# A minibinder against a universal stress protein

The starting design is a 63-residue minibinder that lays its first strand alongside a strand of its target, a universal stress protein from Micrococcaceae.

Target sequence: MLGLIPGLGRGGTARGVGVQGVKPVVVGVDGSVASVEALRQARVLAGLMGCPVQALMAWQRPETTWEYLPPAGFSFEEDARTRLADAVAQALGDEMASGVEQVVREGSAARVLREASRGARMLVVGNRGHGGLAGLLLGSVSSAVAAHAACSVLVVHRPAA

Starting binder: PPRVIYVFRRKIGEPVPLSEELRRRIRMFEIYDPEDEEEEVMYVLVLREENLVEVIRELEAGQ

Structure prediction before any mutation:
Amino acid sequence: MLGLIPGLGRGGTARGVGVQGVKPVVVGVDGSVASVEALRQARVLAGLMGCPVQALMAWQRPETTWEYLPPAGFSFEEDARTRLADAVAQALGDEMASGVEQVVREGSAARVLREASRGARMLVVGNRGHGGLAGLLLGSVSSAVAAHAACSVLVVHRPAA
Amino acid sequence: PPRVIYVFRRKIGEPVPLSEELRRRIRMFEIYDPEDEEEEVMYVLVLREENLVEVIRELEAGQ
Repeated sequence: MLGLIPGLGRGGTARGVGVQGVKPVVVGVDGSVASVEALRQARVLAGLMGCPVQALMAWQRPETTWEYLPPAGFSFEEDARTRLADAVAQALGDEMASGVEQVVREGSAARVLREASRGARMLVVGNRGHGGLAGLLLGSVSSAVAAHAACSVLVVHRPAA
Repeated sequence: PPRVIYVFRRKIGEPVPLSEELRRRIRMFEIYDPEDEEEEVMYVLVLREENLVEVIRELEAGQ
């Protein structure tokens, strides 16, 4: 037991991070094809910049009334975590997915990403999300985020062809 | 080939250190709000994905 405290390289739990103050490239992920591609590009870019990658998904409870009652034990947060994990695995494969921090946050996509920008080296977003989140942001998430983010913003899109 | 949009801010008067070769391959728009107390210019670059890393490196090296 005593060998675990000092001898196992545990000078303070700064193990995998390595570089103090290195802000991540944060990728907004909503599960759309555009966000999966954004994550792929963000991984390549972050590697070249020497930054870790954080995949970030916003979630909200539906504006609800009594018209929808989720099953007992259902958690919108856990559902978001599952959807985020699936998207990261789709983008990078299971092996590389383990090297990406995965974060879910409650709120609108625009607000969640704006708040995350204060701790990010760069935000990466797709040009269009799935209808839910993309439809919430008049003019697009990329436009709102670019106008108010505290860091650089990369908008990734796919040509129609 | 895919195009990307890269947005960043600089203070008014701060140089944008991009080589002429890269400038020929990108489109750059400057957006300035004179009522903004931060005195910043927002630059919007439209460029091919393949040029992105070199652009970022040149912008960062000038800081």

Binder Ile5 and Val7 form backbone hydrogen bonds with target Val155 and Val153, while the binder's second helix rests against target Gln41, Leu45 and Leu48. All structures and binding effects here are computed, not measured in experiments. Each mutant is compared with the baseline, the best design so far, and every swap is in the binder.

## The first strand and second helix

What does swapping leucine 52 to asparagine do?

Prediction: The mutant is expected to be a far weaker binder. From the second helix, Leu52 touches target Leu45 and Leu154, and with asparagine the binder cannot be placed reliably. A polar amide probably suits this greasy patch poorly.

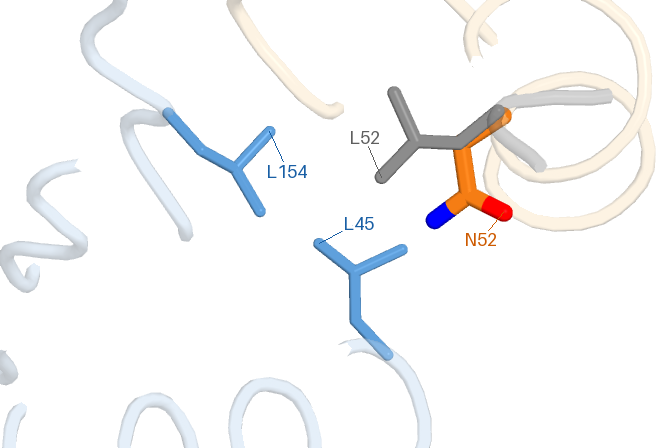
Leucine 52 to asparagine, overlaid on the baseline pose, with the old side chain gray, the new one orange, and target Leu45 and Leu154 blue. These views use one predicted model apiece and draw its polar contacts as dashes; the discussion ignores those that don't recur across predictions.

How does proline 2 to glutamate fare?

Prediction: Predicted affinity is about unchanged, and the swap is not kept. The binder shifts, but neither residue at this loop position makes lasting contact with the target.

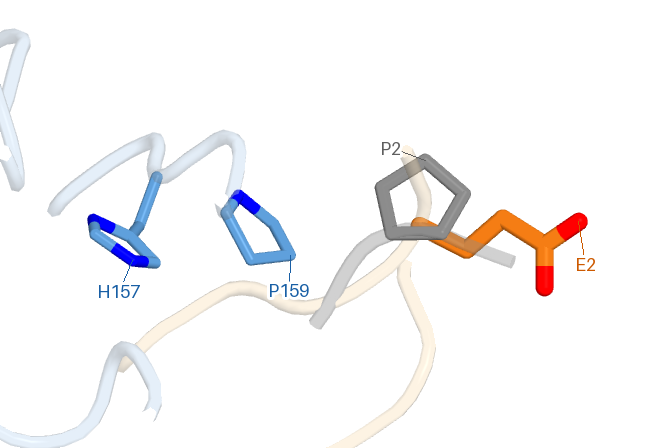
Proline 2 to glutamate, with target His157 and Pro159.

What follows from phenylalanine 8 to histidine?

Prediction: The swap is predicted to diminish binding greatly. Phe8, in the first strand, only grazes target Ser152, yet the mutant has no dependable pose. So slight a contact does not explain the loss.

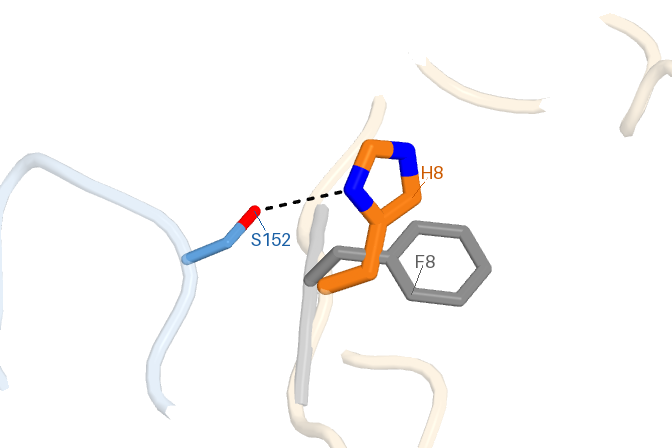
Phenylalanine 8 to histidine, with target Ser152.

What about valine 55 to phenylalanine?

Prediction: This is predicted to impair binding. Neither side chain at this second-helix position steadily meets the target, so the contacts offer no explanation.

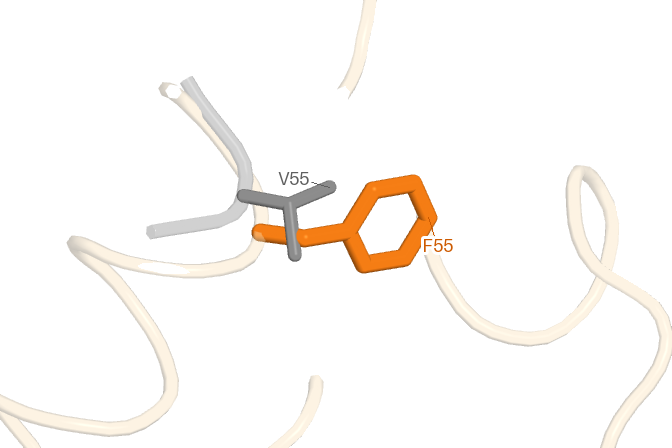
Valine 55 to phenylalanine, with no target residue near enough to draw.

How does valine 4 to threonine compare?

Prediction: Predicted affinity decreases. Both residues reach target Leu154 from the first strand. Threonine has much the same shape but replaces a methyl with a hydroxyl, suggesting that this spot prefers a nonpolar surface.

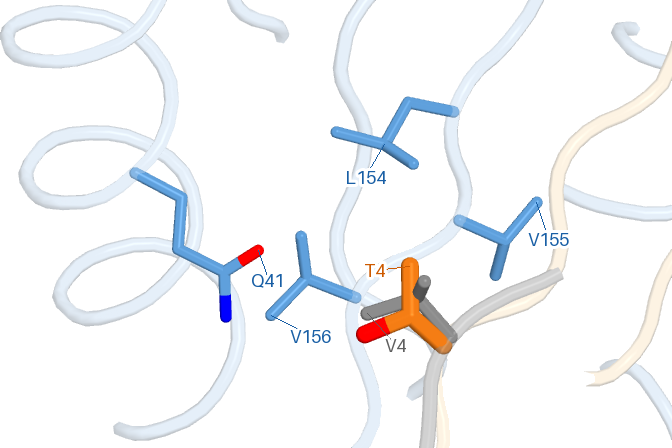
Valine 4 to threonine, with target Gln41, Leu154, Val155 and Val156.

What does leucine 52 to isoleucine do?

Prediction: It is predicted to improve binding, and this mutant becomes the baseline. Ile52 keeps target Leu154 but loses Leu45, while binder Ile5 gains target Leu136 and binder Tyr6 gains target Val153. The differently branched, still nonpolar side chain may let the first strand settle more closely.

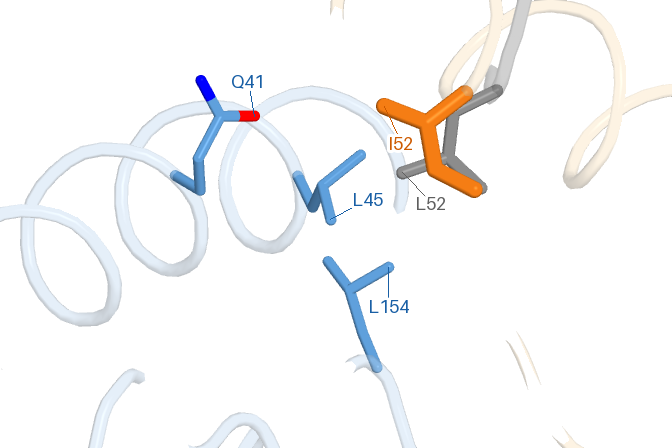
Leucine 52 to isoleucine, with target Gln41, Leu45 and Leu154.

## Along the paired strands

What is the effect of arginine 3 to lysine?

Prediction: The swap is predicted to be harmless but brings no clear gain, so the baseline stays. Arg3 brushes target Ala134 and His157, whereas Lys3 forms a backbone hydrogen bond with that histidine. Such a bond needs no particular side chain, and the positive charge is conserved.

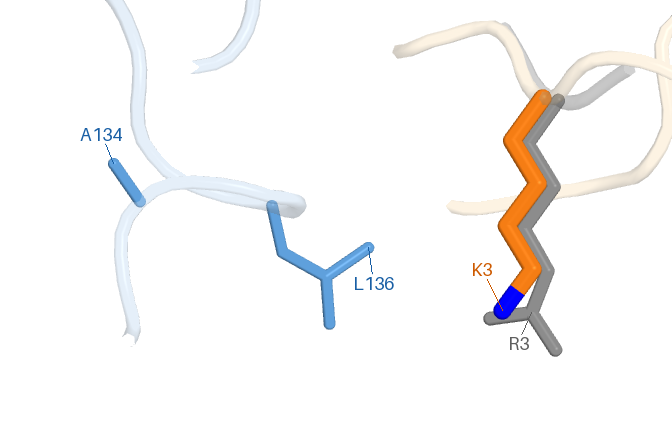
Arginine 3 to lysine, with target Ala134 and Leu136.

How does tyrosine 6 to alanine fare?

Prediction: Predicted affinity decreases sharply. Tyr6 lies across target Met122, Ser152, Val153 and Leu154 and hydrogen bonds to the serine. With alanine no convincing pose emerges, probably because a methyl group cannot replace the broad ring and its hydroxyl.

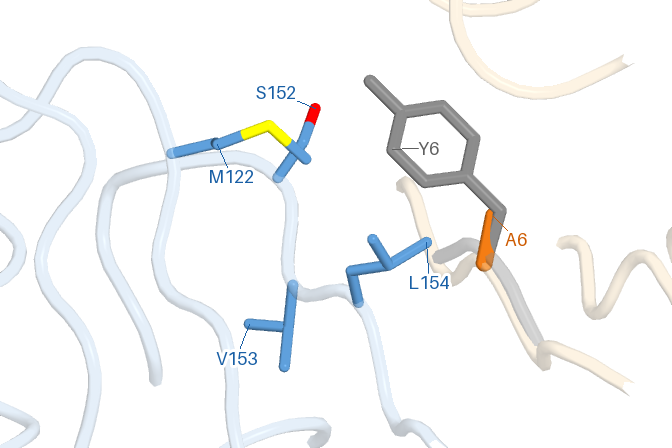
Tyrosine 6 to alanine, with target Met122, Ser152, Val153 and Leu154.

What happens with arginine 9 to asparagine, valine 46 to glutamate and glutamate 49 to tyrosine together?

Prediction: The mutant is expected to be a much weaker binder. Arg9 hydrogen bonds to the backbone of target Ala146 and Ala147, but Asn9 reaches only the former. In the third strand, Glu46 gives up valine's contact with target Leu136.

Glu49 hydrogen bonds to target Gln41 but sits near the like-charged target Glu37. Tyr49 instead touches target Gln41, Val44 and Leu45, bonding to that helix's backbone. The pose shifts, and binder Ile5 also loses target Leu136. Losses along the strands may outweigh the new contacts, though no swap can be singled out.

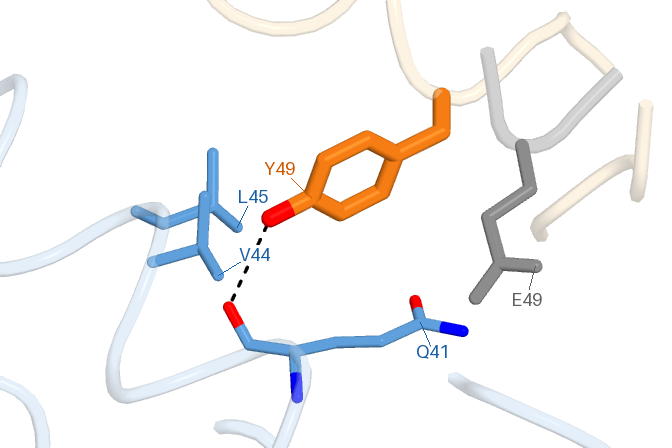
Glutamate 49 to tyrosine, with target Gln41, Val44 and Leu45.

What about arginine 9 to leucine, valine 53 to glutamate and arginine 57 to isoleucine?

Prediction: Together they are predicted to impair binding severely. Leu9 lacks arginine's hydrogen bonds and merely skims target Ser152. On the second helix, Glu53 keeps target Leu48 and adds Val44, and Ile57 meets target Leu48 more fully than arginine does. The binder moves, parting its Val4 from target Leu154 and its Ile5 from target Leu136 and Leu138. This disturbance of the strand may be the cost, but each swap's share is unknown.

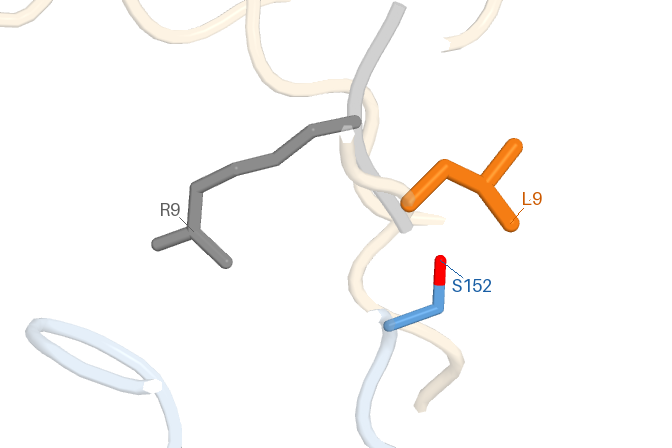
Arginine 9 to leucine, with the old binder overlaid on the new pose beside target Ser152.

How do proline 2 to leucine, tyrosine 6 to leucine and glutamine 63 to glutamate combine?

Prediction: The set is predicted to be very harmful. Leu2 gains contact with target Gln41 and Val156, while binder position 63 remains unengaged. Leu6 retains only target Leu154 among tyrosine's partners, and binder Ile52 trades that leucine for target Leu45. Losing the ring is a plausible cause, given the alanine mutant, but is not isolated here.

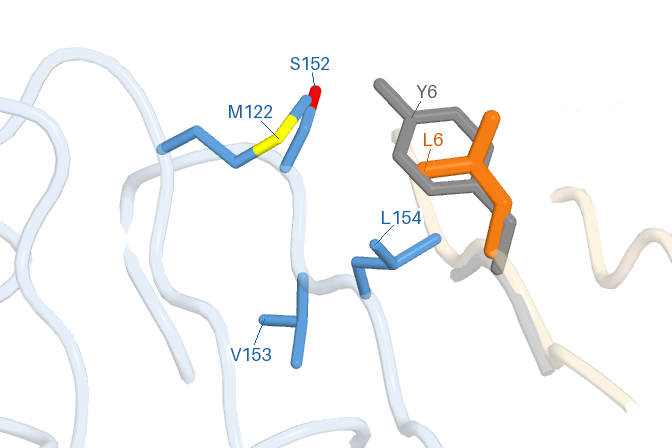
Tyrosine 6 to leucine, with target Met122, Ser152, Val153 and Leu154.

What does isoleucine 5 to leucine do?

Prediction: It is predicted to diminish binding. Leu5 keeps target Leu136 and Leu138 and the backbone bond to target Val155, which it now also leans against. Elsewhere, binder Tyr6 loses target Val153, and target Leu45 meets binder Ile52 instead of Ile56. Isoleucine branches next to the backbone, a shape that favors strands and may hold this one better.

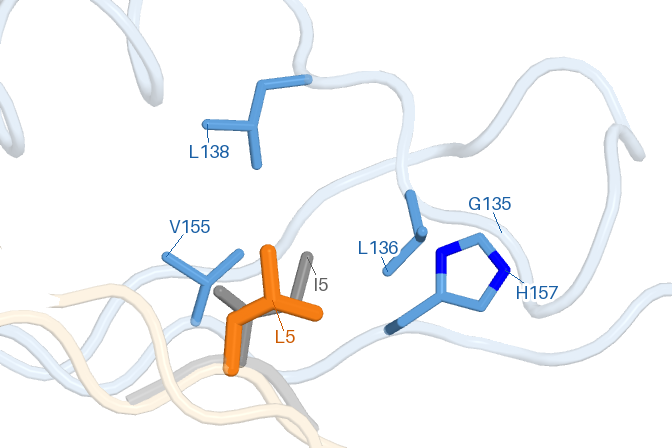
Isoleucine 5 to leucine, with target Leu136, Leu138 and Val155.

What follows from tyrosine 6 to methionine, valine 7 to leucine and arginine 9 to isoleucine?

Prediction: Predicted affinity decreases steeply. The baseline has Tyr6 bonded to target Ser152, Val7 against target Ala146 and Arg9 bonded to the target backbone, whereas the mutant finds no trustworthy placement. The swaps probably remove too much of the strand's fit and hydrogen bonding at once.

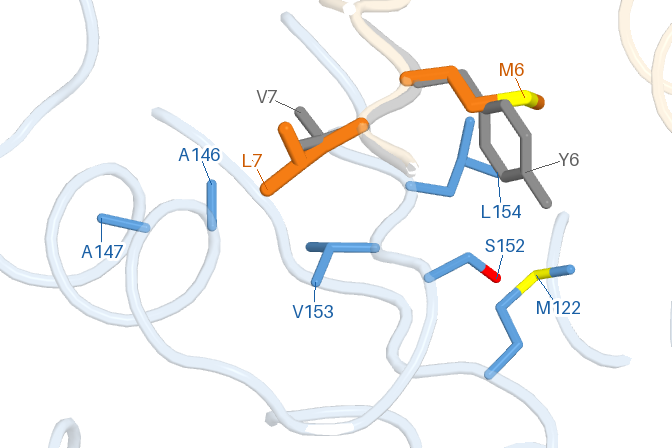
Valine 7 to leucine and tyrosine 6 to methionine, overlaid on the baseline pose near target Met122, Ala146, Ser152 and Leu154.

## Across the binder's sheet and helix

How does arginine 27 to alanine compare?

Prediction: The swap is predicted to be neutral and is not carried forward. This second-strand position has no persistent target contact with either side chain.

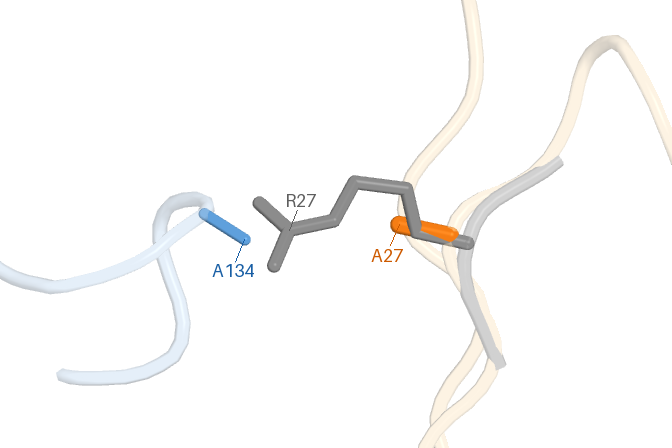
Arginine 27 to alanine, with target Ala134.

What is the effect of methionine 42 to tryptophan?

Prediction: The mutant is expected to be a far weaker binder. Met42, in the third strand, lightly touches target Ala146 and Ala147, and tryptophan leaves the pose uncertain. Its rigid rings may not fit where flexible methionine does.

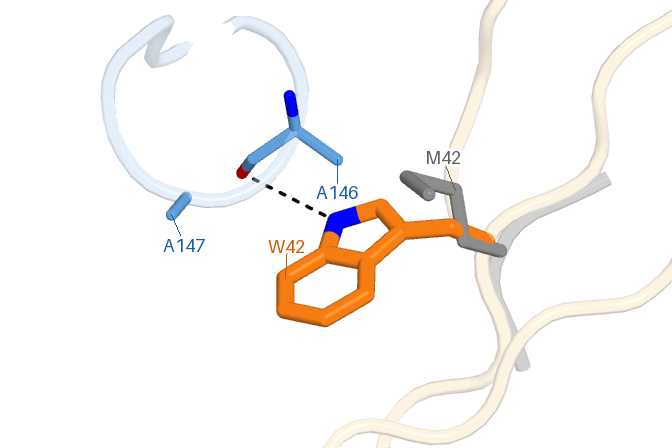
Methionine 42 to tryptophan, with target Ala146 and Ala147.

What happens with isoleucine 5 to leucine, isoleucine 52 to threonine and isoleucine 56 to tryptophan?

Prediction: They are predicted to diminish binding greatly. In the baseline, Ile5 meets target Leu136 and Leu138, Ile52 meets target Leu154, and Ile56 meets target Leu45 and Met122. The mutant has no reliable pose. Leu5 is unfavorable alone, and polarity at 52 or bulk at 56 may add to the loss.

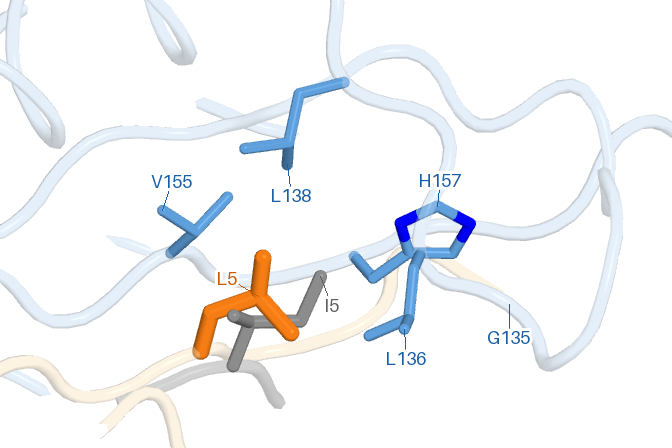
Isoleucine 5 to leucine, overlaid on the baseline pose near target Leu136, Leu138 and Val155.

What happens with valine 4 to phenylalanine, glutamate 40 to leucine and isoleucine 52 to leucine?

Prediction: They are predicted to boost binding, and all are kept. Phe4 retains valine's contacts with target Leu154 and Val156 and extends to target Gln41, while the restored Leu52 regains target Leu45. Binder position 40, in the third strand, has no steady contact before or after.

Binder Ile56 and Arg57 now rest on target Leu48, binder Arg3 bonds to the backbone of target His157, and binder Glu49 no longer lies close to target Glu37. The larger ring may fill the interface better, but the credit belongs to the whole set.

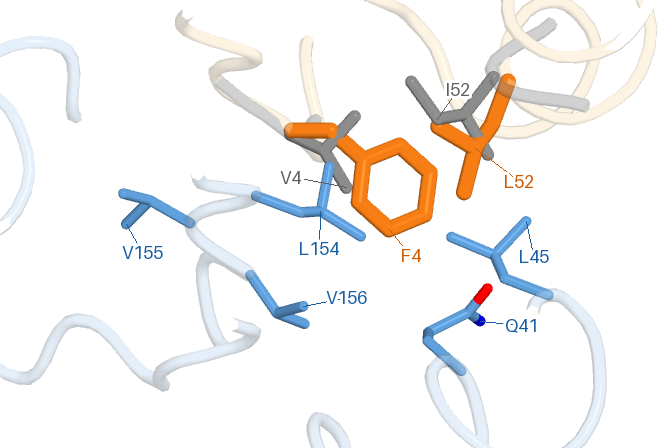
Valine 4 to phenylalanine and isoleucine 52 to leucine, with target Gln41, Leu45, Leu154 and Val156.

## The whole interface

That mutant is the best overall. It has a confidently modelled interface and is expected to be a far stronger binder than the start, from which it differs only by Phe4 and Leu40.

Final binder: PPRFIYVFRRKIGEPVPLSEELRRRIRMFEIYDPEDEEELVMYVLVLREENLVEVIRELEAGQ

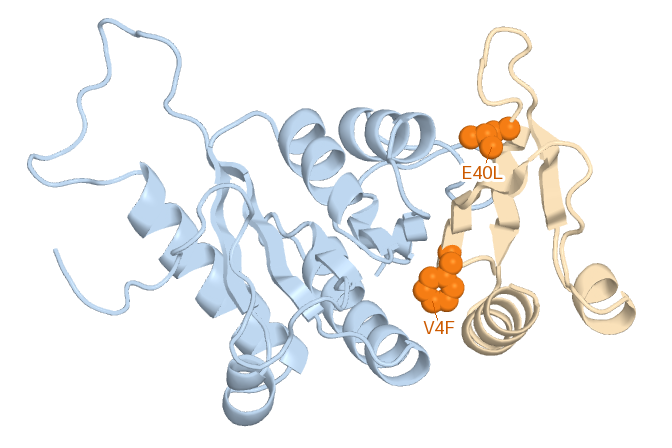
The final complex, with the target pale blue, the binder pale orange and side chains that differ from the start as orange spheres.

The predictions favor a binder strand paired with target Val153 and Val155. Along it, they favor a nonpolar residue at position 4 (phenylalanine in the best design), Ile5 against target Leu136 and Leu138, and Tyr6 spanning target Met122 and Leu154 while bonding to target Ser152. Binder Val7 and Arg9 engage the region around target Ala146, although both are changed only in combinations.

On the binder's helix, the predictions favor leucine or isoleucine at 52 against target Leu154, with the choice perhaps depending on nearby residues. In the best design, binder Ile56 and Arg57 cover target Leu48, while binder Glu60 and Arg3 form salt bridges with target Arg121 and Glu37, respectively.

The predictions argue against polar residues at binder positions 4 and 52, leucine at 5, losing the ring at 6 and tryptophan at 42. They also disfavor histidine at 8 and phenylalanine at 55, so a position with little target contact is not necessarily free to change.